The target is a bacterial protein containing a DksA/TraR C4-type zinc finger domain. Its binding site is made of helical surfaces and an adjoining loop, and the binder is a nanobody. All structures and binding outcomes here come from computation, not from experiment.

Target sequence: MQYPKNLLQPIWEYLKKLETDLLTRKKQIAKEDPFADTARLNDNADDGTEAAEQFGHDQAEAMKGETEGVLSRVRGAMKRIDEGVYGKCMACGSMIDTDRLGIDPTAELCLSCAKKNNK

Starting nanobody: EVQLVESGGGLVQPGGSLTLSCAASGSTLLISFMAWYRQAPGKKRELVAGIISWGFTNYMDSVKGRFTISRDNAKNSVYLQMNSLRAEDTAVYYCTALKLTGDPDEVDEYWGQGTLVTVSS

The two are predicted to dock like this:
């Protein structure tokens, strides 16, 4: 059993907006990555320029990983809404508490299964 | 990192009204829940009203019908309209925010500095 459609519609709209914003952030991170310009990476730059580019690239990779992780969870939640199983704990099948979904609409596990999984 | 800046507290007579405001700044994209808590002298801190990013609200029983929480998602701001104020509403009011992290089992919790509301004749 899943939540009623009048509850799911605002959740879907929120998730869709969040997906759009995360895609925008992902593009911003890619534009700011020093390694995005392969012609510059191939220049005979001095050691200081090369070190700065590596530091900036490492930061861009960390931000990209975080953004992609949340984006994947958002898309998974939207898929579960489409499939009619949103709000059902993927481990035990119980409904995930609405308070938990209110805070994290991408949650896949009820609170007790989430705690057991961390162990 | 998120910073919360509160405003709108003050002295008001019983039956009066105040509007509290709280603006979130910094890394606000993943804020999923904002709320007002209050703490009166000698009492435990209590949730007054909360609002989820897609609009659902909850209220403690003693403020239902008198207080209204609202949220501007574009500004990452939350507001508390307090009407028909009573002496027991006197407290420091705190804005709070919960932010999603890369770990689905964790949220980051942020608090403002508090704003004093005094209801006194």
């Amino acid at each position: 059993m899943q939540y009623p459609k009048n509850l799911l519609q605002p959740i879907w709209e929120y998730l869709k907006k969040l997906e759009t914003d995360l895609l925008t952030r992902k593009k911003q991170i890619a534009k700011e990555d020093p390694f995005a310009d392969t012609a510059r990476l191939n220049d005979n730059a001095d050691d200081g320029t090369e070190a700065a580019e590596q530091f900036g690239h490492d930061q861009a990779e960390a931000m990209k990983g975080e953004t992609e992780g949340v984006l994947s969870r958002v898309r998974g939640a939207m898929k579960r809404i489409d499939e009619g199983v949103y709000g059902k704990c993927m481990a035990c099948g119980s409904m995930i508490d609405t308070d938990r979904l209110g805070i994290d609409p991408t949650a896949e596990l009820c609170l007790s299964c989430a705690k057991k999984n961390n162990k | 990192e998120v910073q919360l800046v509160e405003s709108g507290g003050g002295l008001v007579q019983p039956g009066g009204s105040l509007t509290l405001s709280c603006a979130a700044s910094g890394s606000t994209l993943l804020i999923s829940f904002m709320a007002w808590y209050r703490q009166a002298p000698g009492k435990k801190r209590e949730l007054v009203a909360g609002i989820i990013s897609w609009g659902f609200t909850n209220y403690m029983d003693s403020v239902k019908g008198r207080f209204t929480i609202s949220r501007d998602n574009a500004k990452n701001s939350v507001y508390l309209q307090m009407n028909s104020l009573r002496a027991e509403d006197t407290a420091v009011y705190y804005c709070t925010a919960l932010k999603l992290t890369g770990d689905p089992d964790e949220v980051d919790e942020y608090w403002g500095q508090g704003t004093l509301v005094t209801v006194s004749s």

Residues are numbered sequentially along each chain, with no antibody numbering scheme. At the start, the nanobody's first binding loop, CDR1, lies against target L18, L22 and V70. CDR2 covers a largely nonpolar patch around target Y14 and G102, while CDR3 meets target I103 and the charged R73, R100 and D104. Each design is made from, and compared with, the best one so far, called the reference.

## Design 1: L98I

In CDR3, binder L98 rests against target I103. With isoleucine in its place, the nanobody is predicted to bind worse. No reliable pose emerges, but since the two side chains are isomers, shape is the likely issue: isoleucine branches closer to the backbone.

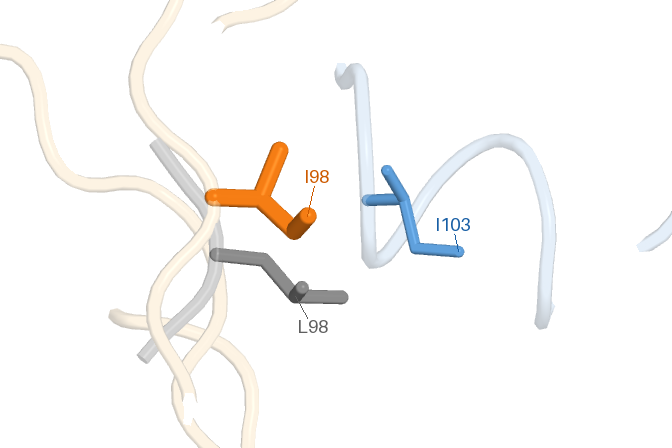
L98I beside target I103, with the old side chain in gray, the new one in orange and the target in blue. Only one of the repeated predictions is pictured each time, with dashes for its possible hydrogen bonds; the text goes by what most predictions agree on, which may be fewer bonds.

## Design 2: I52L

The opposite swap is made in CDR2, where binder I52 touches target G102. Predicted binding is weaker, and the model cannot place the variant with confidence. Glycine leaves the target's backbone exposed, and leucine, with its bulk farther out, may fit that surface less well.

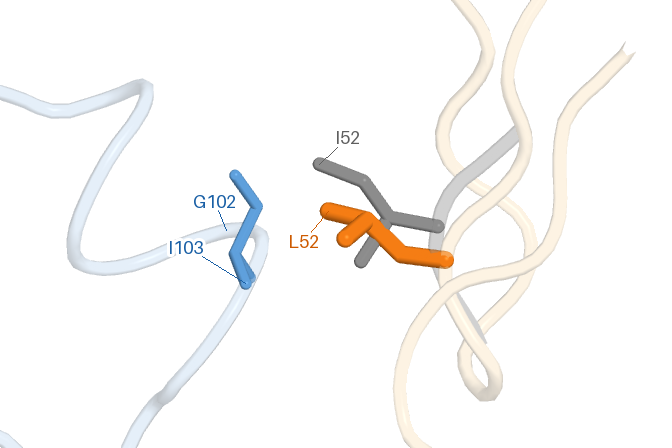
I52L with target G102 and I103.

## Design 3: L29V

This mutation shortens binder L29, which contacts target L18, D21 and L22 from CDR1. The design comes out behind in the prediction. Its geometry is uncertain, though valine may simply be too short to span these helical residues.

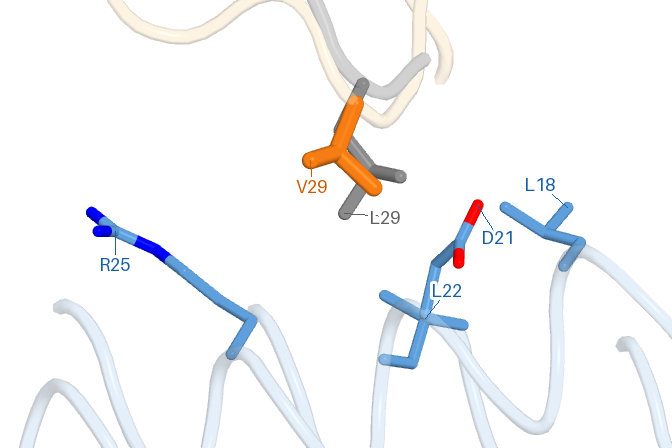
L29V with target L18, D21, L22 and R25.

## Design 4: W54F

Binder W54 in CDR2 lies among target P10, I11, Y14, L101, G102 and P105. The predicted effect of substituting phenylalanine is negative, so the starting nanobody remains the reference. There is no dependable structure to inspect, but a single ring probably fills this broad patch less completely than tryptophan's fused rings.

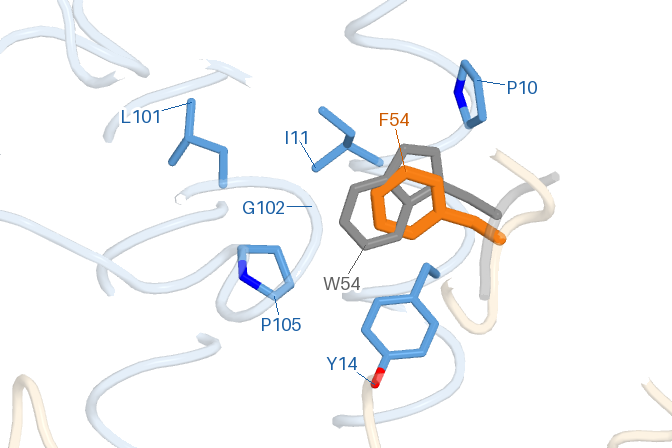
W54F among target P10, I11, Y14, L101, G102 and P105.

## Design 5: L98N+K99R

Two CDR3 neighbours change together: L98, which touches target I103, and K99, which has no consistent partner. Predicted binding is far stronger, and this design becomes the reference.

Binder N98 still meets target I103, and R99 forms a salt bridge with target E66. Farther along, binder D103 gains a backbone hydrogen bond to target R73, while binder D105 touches target A107 and approaches the like-charged target D104. Binder L29, W54 and P104 lose their packing against target L22, L101 and R73, respectively. Arginine's long reach and forked, charged tip suit a glutamate, so the salt bridge is a plausible cause, but neither mutation is tested alone.

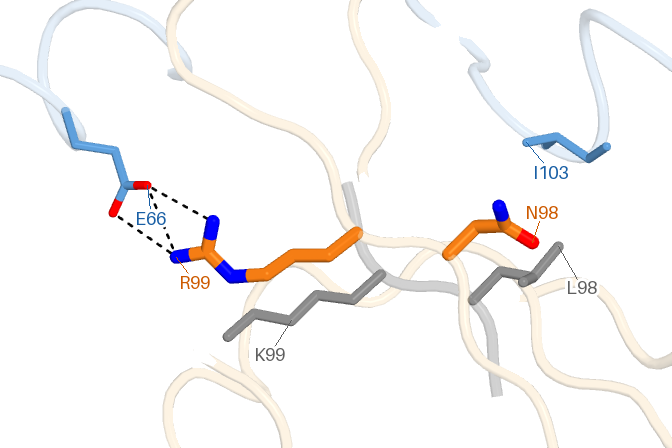
L98N+K99R with target E66 and I103.

## Design 6: T101Q

Glutamine replaces binder T101, a CDR3 residue whose backbone hydrogen-bonds to target R73. The variant is predicted to bind far worse, and its placement is unresolved. Glutamine has the same backbone atoms to offer, which suggests that threonine's compact side chain matters for the loop's shape or fit.

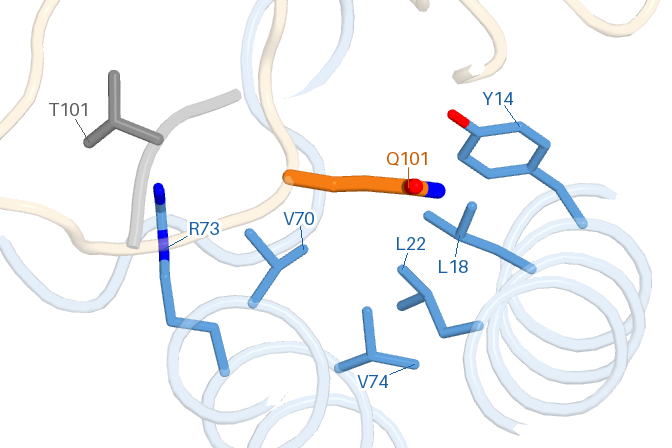
T101Q laid onto the reference pose, with target Y14, L18, L22, V70, R73 and V74.

## Design 7: V107L

Binder V107, also in CDR3, sits against target I103 and D104. Lengthening it to leucine puts the design far behind in the prediction. With no trustworthy pose, one can only infer that the space suits a short, branched side chain and has little room for another carbon.

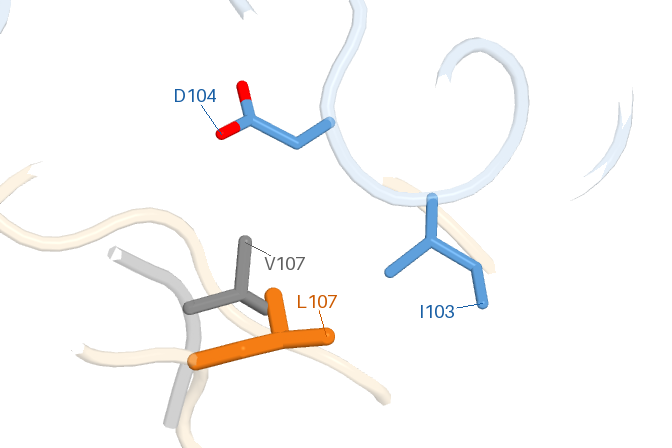
V107L beside target I103 and D104.

## Design 8: T101W

Binder T101, with its backbone bond to target R73, now becomes tryptophan. The predicted effect is strongly negative, and no convincing arrangement of the complex is found. A flexible polar residue and a large aromatic one both lose here, pointing to size or branching more than polarity.

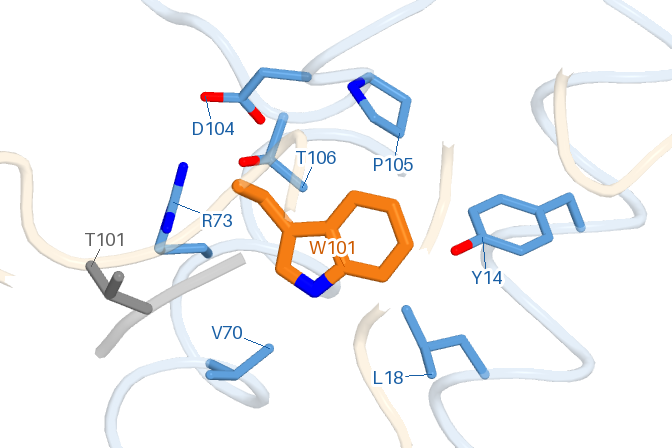
T101W laid onto the reference pose, with target residues including Y14, L18, V70 and R73.

## Design 9: S32N+P104A

In CDR1, binder S32 hydrogen-bonds to the backbone of target I103; in CDR3, binder P104 only grazes target R73. Changing them to asparagine and alanine makes predicted binding far weaker.

Binder N32 touches target Y14 and bonds to the backbones of target G102 and I103, while binder A104 makes only glancing contact with target R73 and E108. These contacts do not explain the loss. Asparagine may crowd its site, or removing proline may loosen CDR3, and the pair leaves both possibilities open.

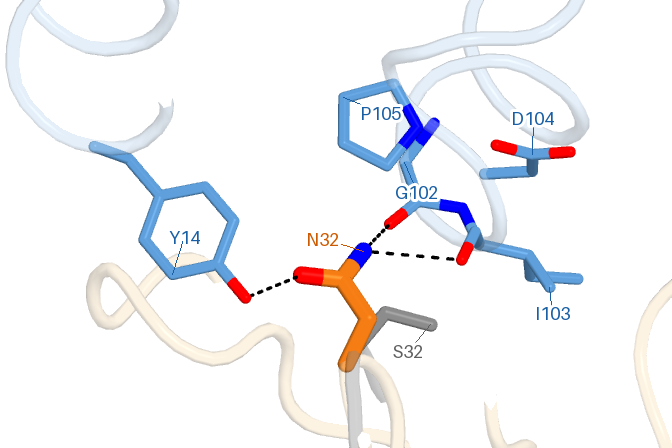
S32N with target Y14, G102, I103, D104 and P105.

## Design 10: D103R

This mutation reverses the charge of binder D103, whose backbone hydrogen-bonds to target R73. The design comes out ahead in the prediction and is the new reference, carrying L98N+K99R+D103R.

The backbone bond persists, and binder L29 regains target L22. The arginine side chain finds no direct partner, so the reason is unclear. One possibility is that a less acidic CDR3 sits more comfortably near target E66, D104 and E108.

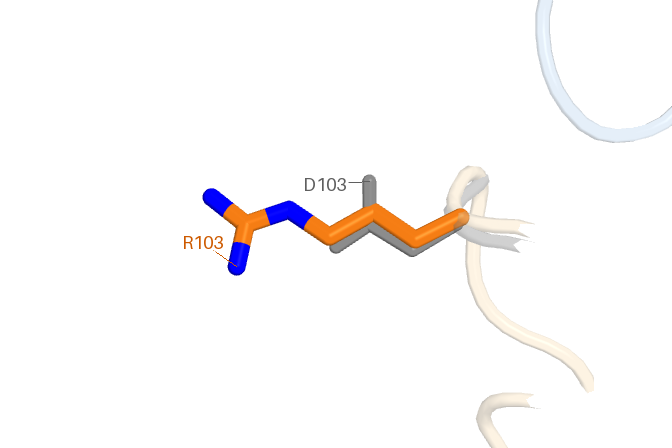
D103R, with no target residue near enough to be drawn.

## Design 11: T101Y+G102H

Tyrosine replaces binder T101, the backbone partner of target R73, and histidine replaces binder G102, which skims target E66, G69, V70 and R73. The resulting nanobody is predicted to bind far worse.

Binder Y101 keeps the backbone bond, H102 presses against target G69, and binder L30 picks up target L22, so lost contacts are no ready explanation. Two bulky rings may strain a closely fitting turn. That agrees with the other replacements of T101, although losing glycine's flexibility could also contribute.

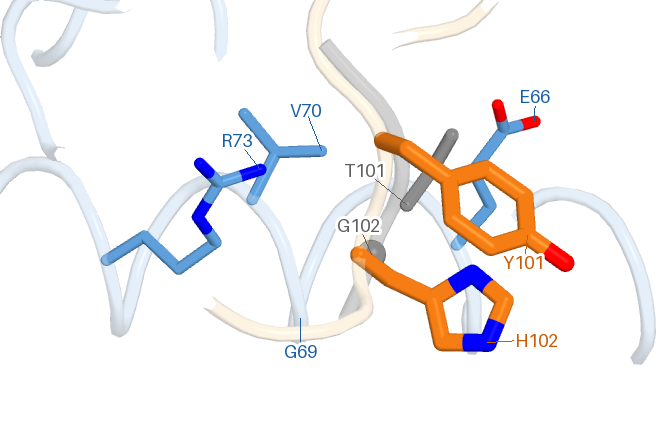
T101Y+G102H with target E66, G69, V70 and R73.

## Design 12: I52T

Binder I52, lying against target G102, is changed to threonine. The predicted effect is positive, and I52T joins the reference.

T52 keeps that contact while nearby aromatic residues add their own: binder F33 with target G102, binder W54 with target L101, and binder F56 with target P10. Binder L29 loses target L22 again. Threonine branches next to the backbone like isoleucine but is smaller, which may let its neighbours settle closer. Leucine, in design 2, offers neither feature.

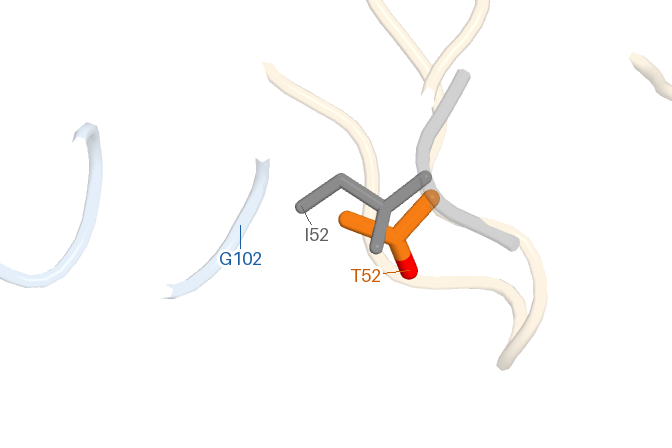
I52T beside target G102.

## Design 13: F56W+L100I

Binder F56 in CDR2 contacts target L7 and P10, and binder L100 in CDR3 contacts target V70 and D104. With tryptophan and isoleucine at these positions, predicted binding is weaker.

W56 retains target L7 but trades P10 for target I11 and T98. I100 keeps the same partners, while binder E106 loses a backbone hydrogen bond to target R73. The larger ring may shift CDR2, or the altered branching may disturb CDR3; their effects cannot be separated.

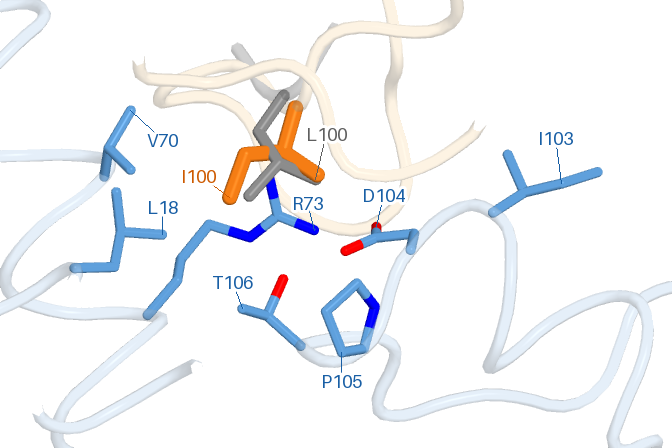
L100I with target residues including V70, R73, I103 and D104.

## Design 14: N98I

Isoleucine replaces binder N98, next to target I103. This design is predicted to bind worse.

I98 still touches target I103. Binder L29 gains target L22 and binder D105 gains target A107, but binder F33 loses target G102. Isoleucine has now trailed both leucine and asparagine here, suggesting that branching beside the backbone fits poorly, even opposite a hydrophobic partner.

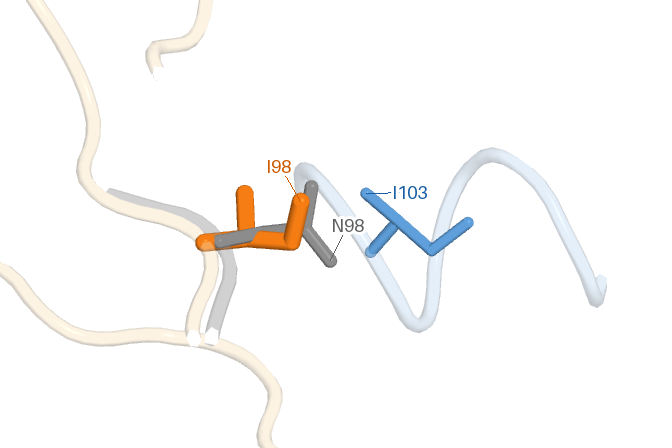
N98I beside target I103.

## Design 15: S53G

Glycine removes the side chain of binder S53, which leans on target Y14 from CDR2. Predicted binding is essentially unchanged, and the reference keeps its serine. G53 only brushes the tyrosine, so the serine's contact probably contributes little.

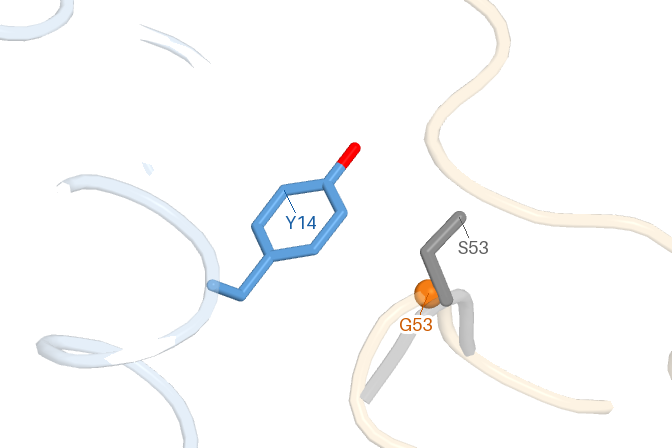
S53G beside target Y14.

## Design 16: T52R+S53D

Charged residues replace binder T52 and S53, which touch target G102 and Y14, respectively. The pair comes out behind in the prediction.

R52 and D53 keep those partners, but binder F33 loses target G102. A long arginine may undo the close fit that threonine allows, and either charge could be costly to bury against this largely nonpolar patch. Neither mutation can be blamed individually.

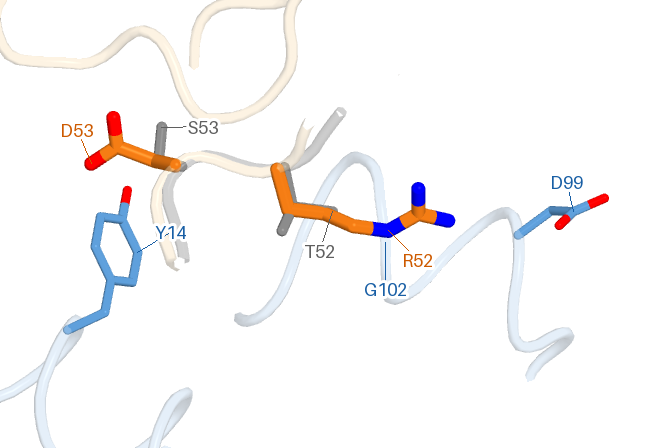
T52R+S53D with target Y14, D99 and G102.

## The final design

The best of the series is design 12, carrying I52T+L98N+K99R+D103R. It is predicted to bind far better than the starting nanobody, and its interface is modelled with confidence.

Final sequence: EVQLVESGGGLVQPGGSLTLSCAASGSTLLISFMAWYRQAPGKKRELVAGITSWGFTNYMDSVKGRFTISRDNAKNSVYLQMNSLRAEDTAVYYCTANRLTGRPDEVDEYWGQGTLVTVSS

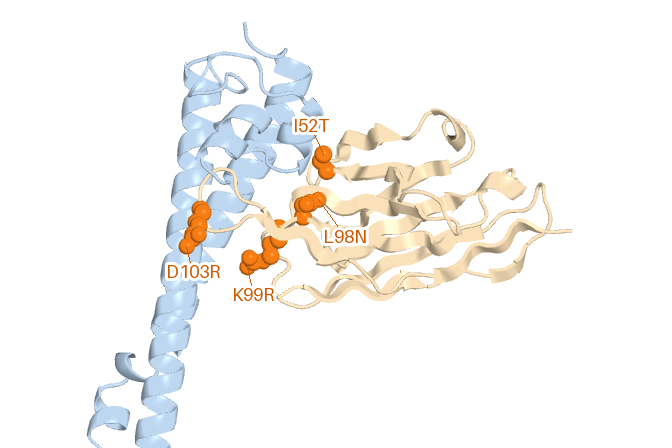
The whole final complex, with the target in pale blue, the binder in pale orange and side chains that differ from the start as orange spheres.

## What this target wants from a binder

In CDR2, the predictions favor a large aromatic residue, W54, in the patch around target P10, Y14 and P105, with binder F56 beside target L7. Small, branched T52 shares target G102 with binder F33, and binder position 53 accepts serine or glycine. In CDR1, they favor leucine's reach at position 29, against target L18 and D21, while S32 supplies a hydrogen bond to the backbone of target I103.

In CDR3, the favored combination places N98 against target I103 and R99 opposite target E66, with arginine preferred to aspartate at binder position 103. Binder L100 and V107 provide nonpolar packing, and binder D105 pairs with target R100. The backbones of binder T101, R103 and E106 hold target R73, so loop shape appears to matter alongside side-chain chemistry.

The predictions argue most strongly against enlarging binder T101 or V107. They also disfavor isoleucine at binder position 98, leucine at 52, and smaller side chains at 29 or 54, as well as the pairs S32N+P104A, T101Y+G102H, F56W+L100I and T52R+S53D. Several of these variants add contacts and still lose, so a close fit is a better guide to predicted binding here than extra bulk.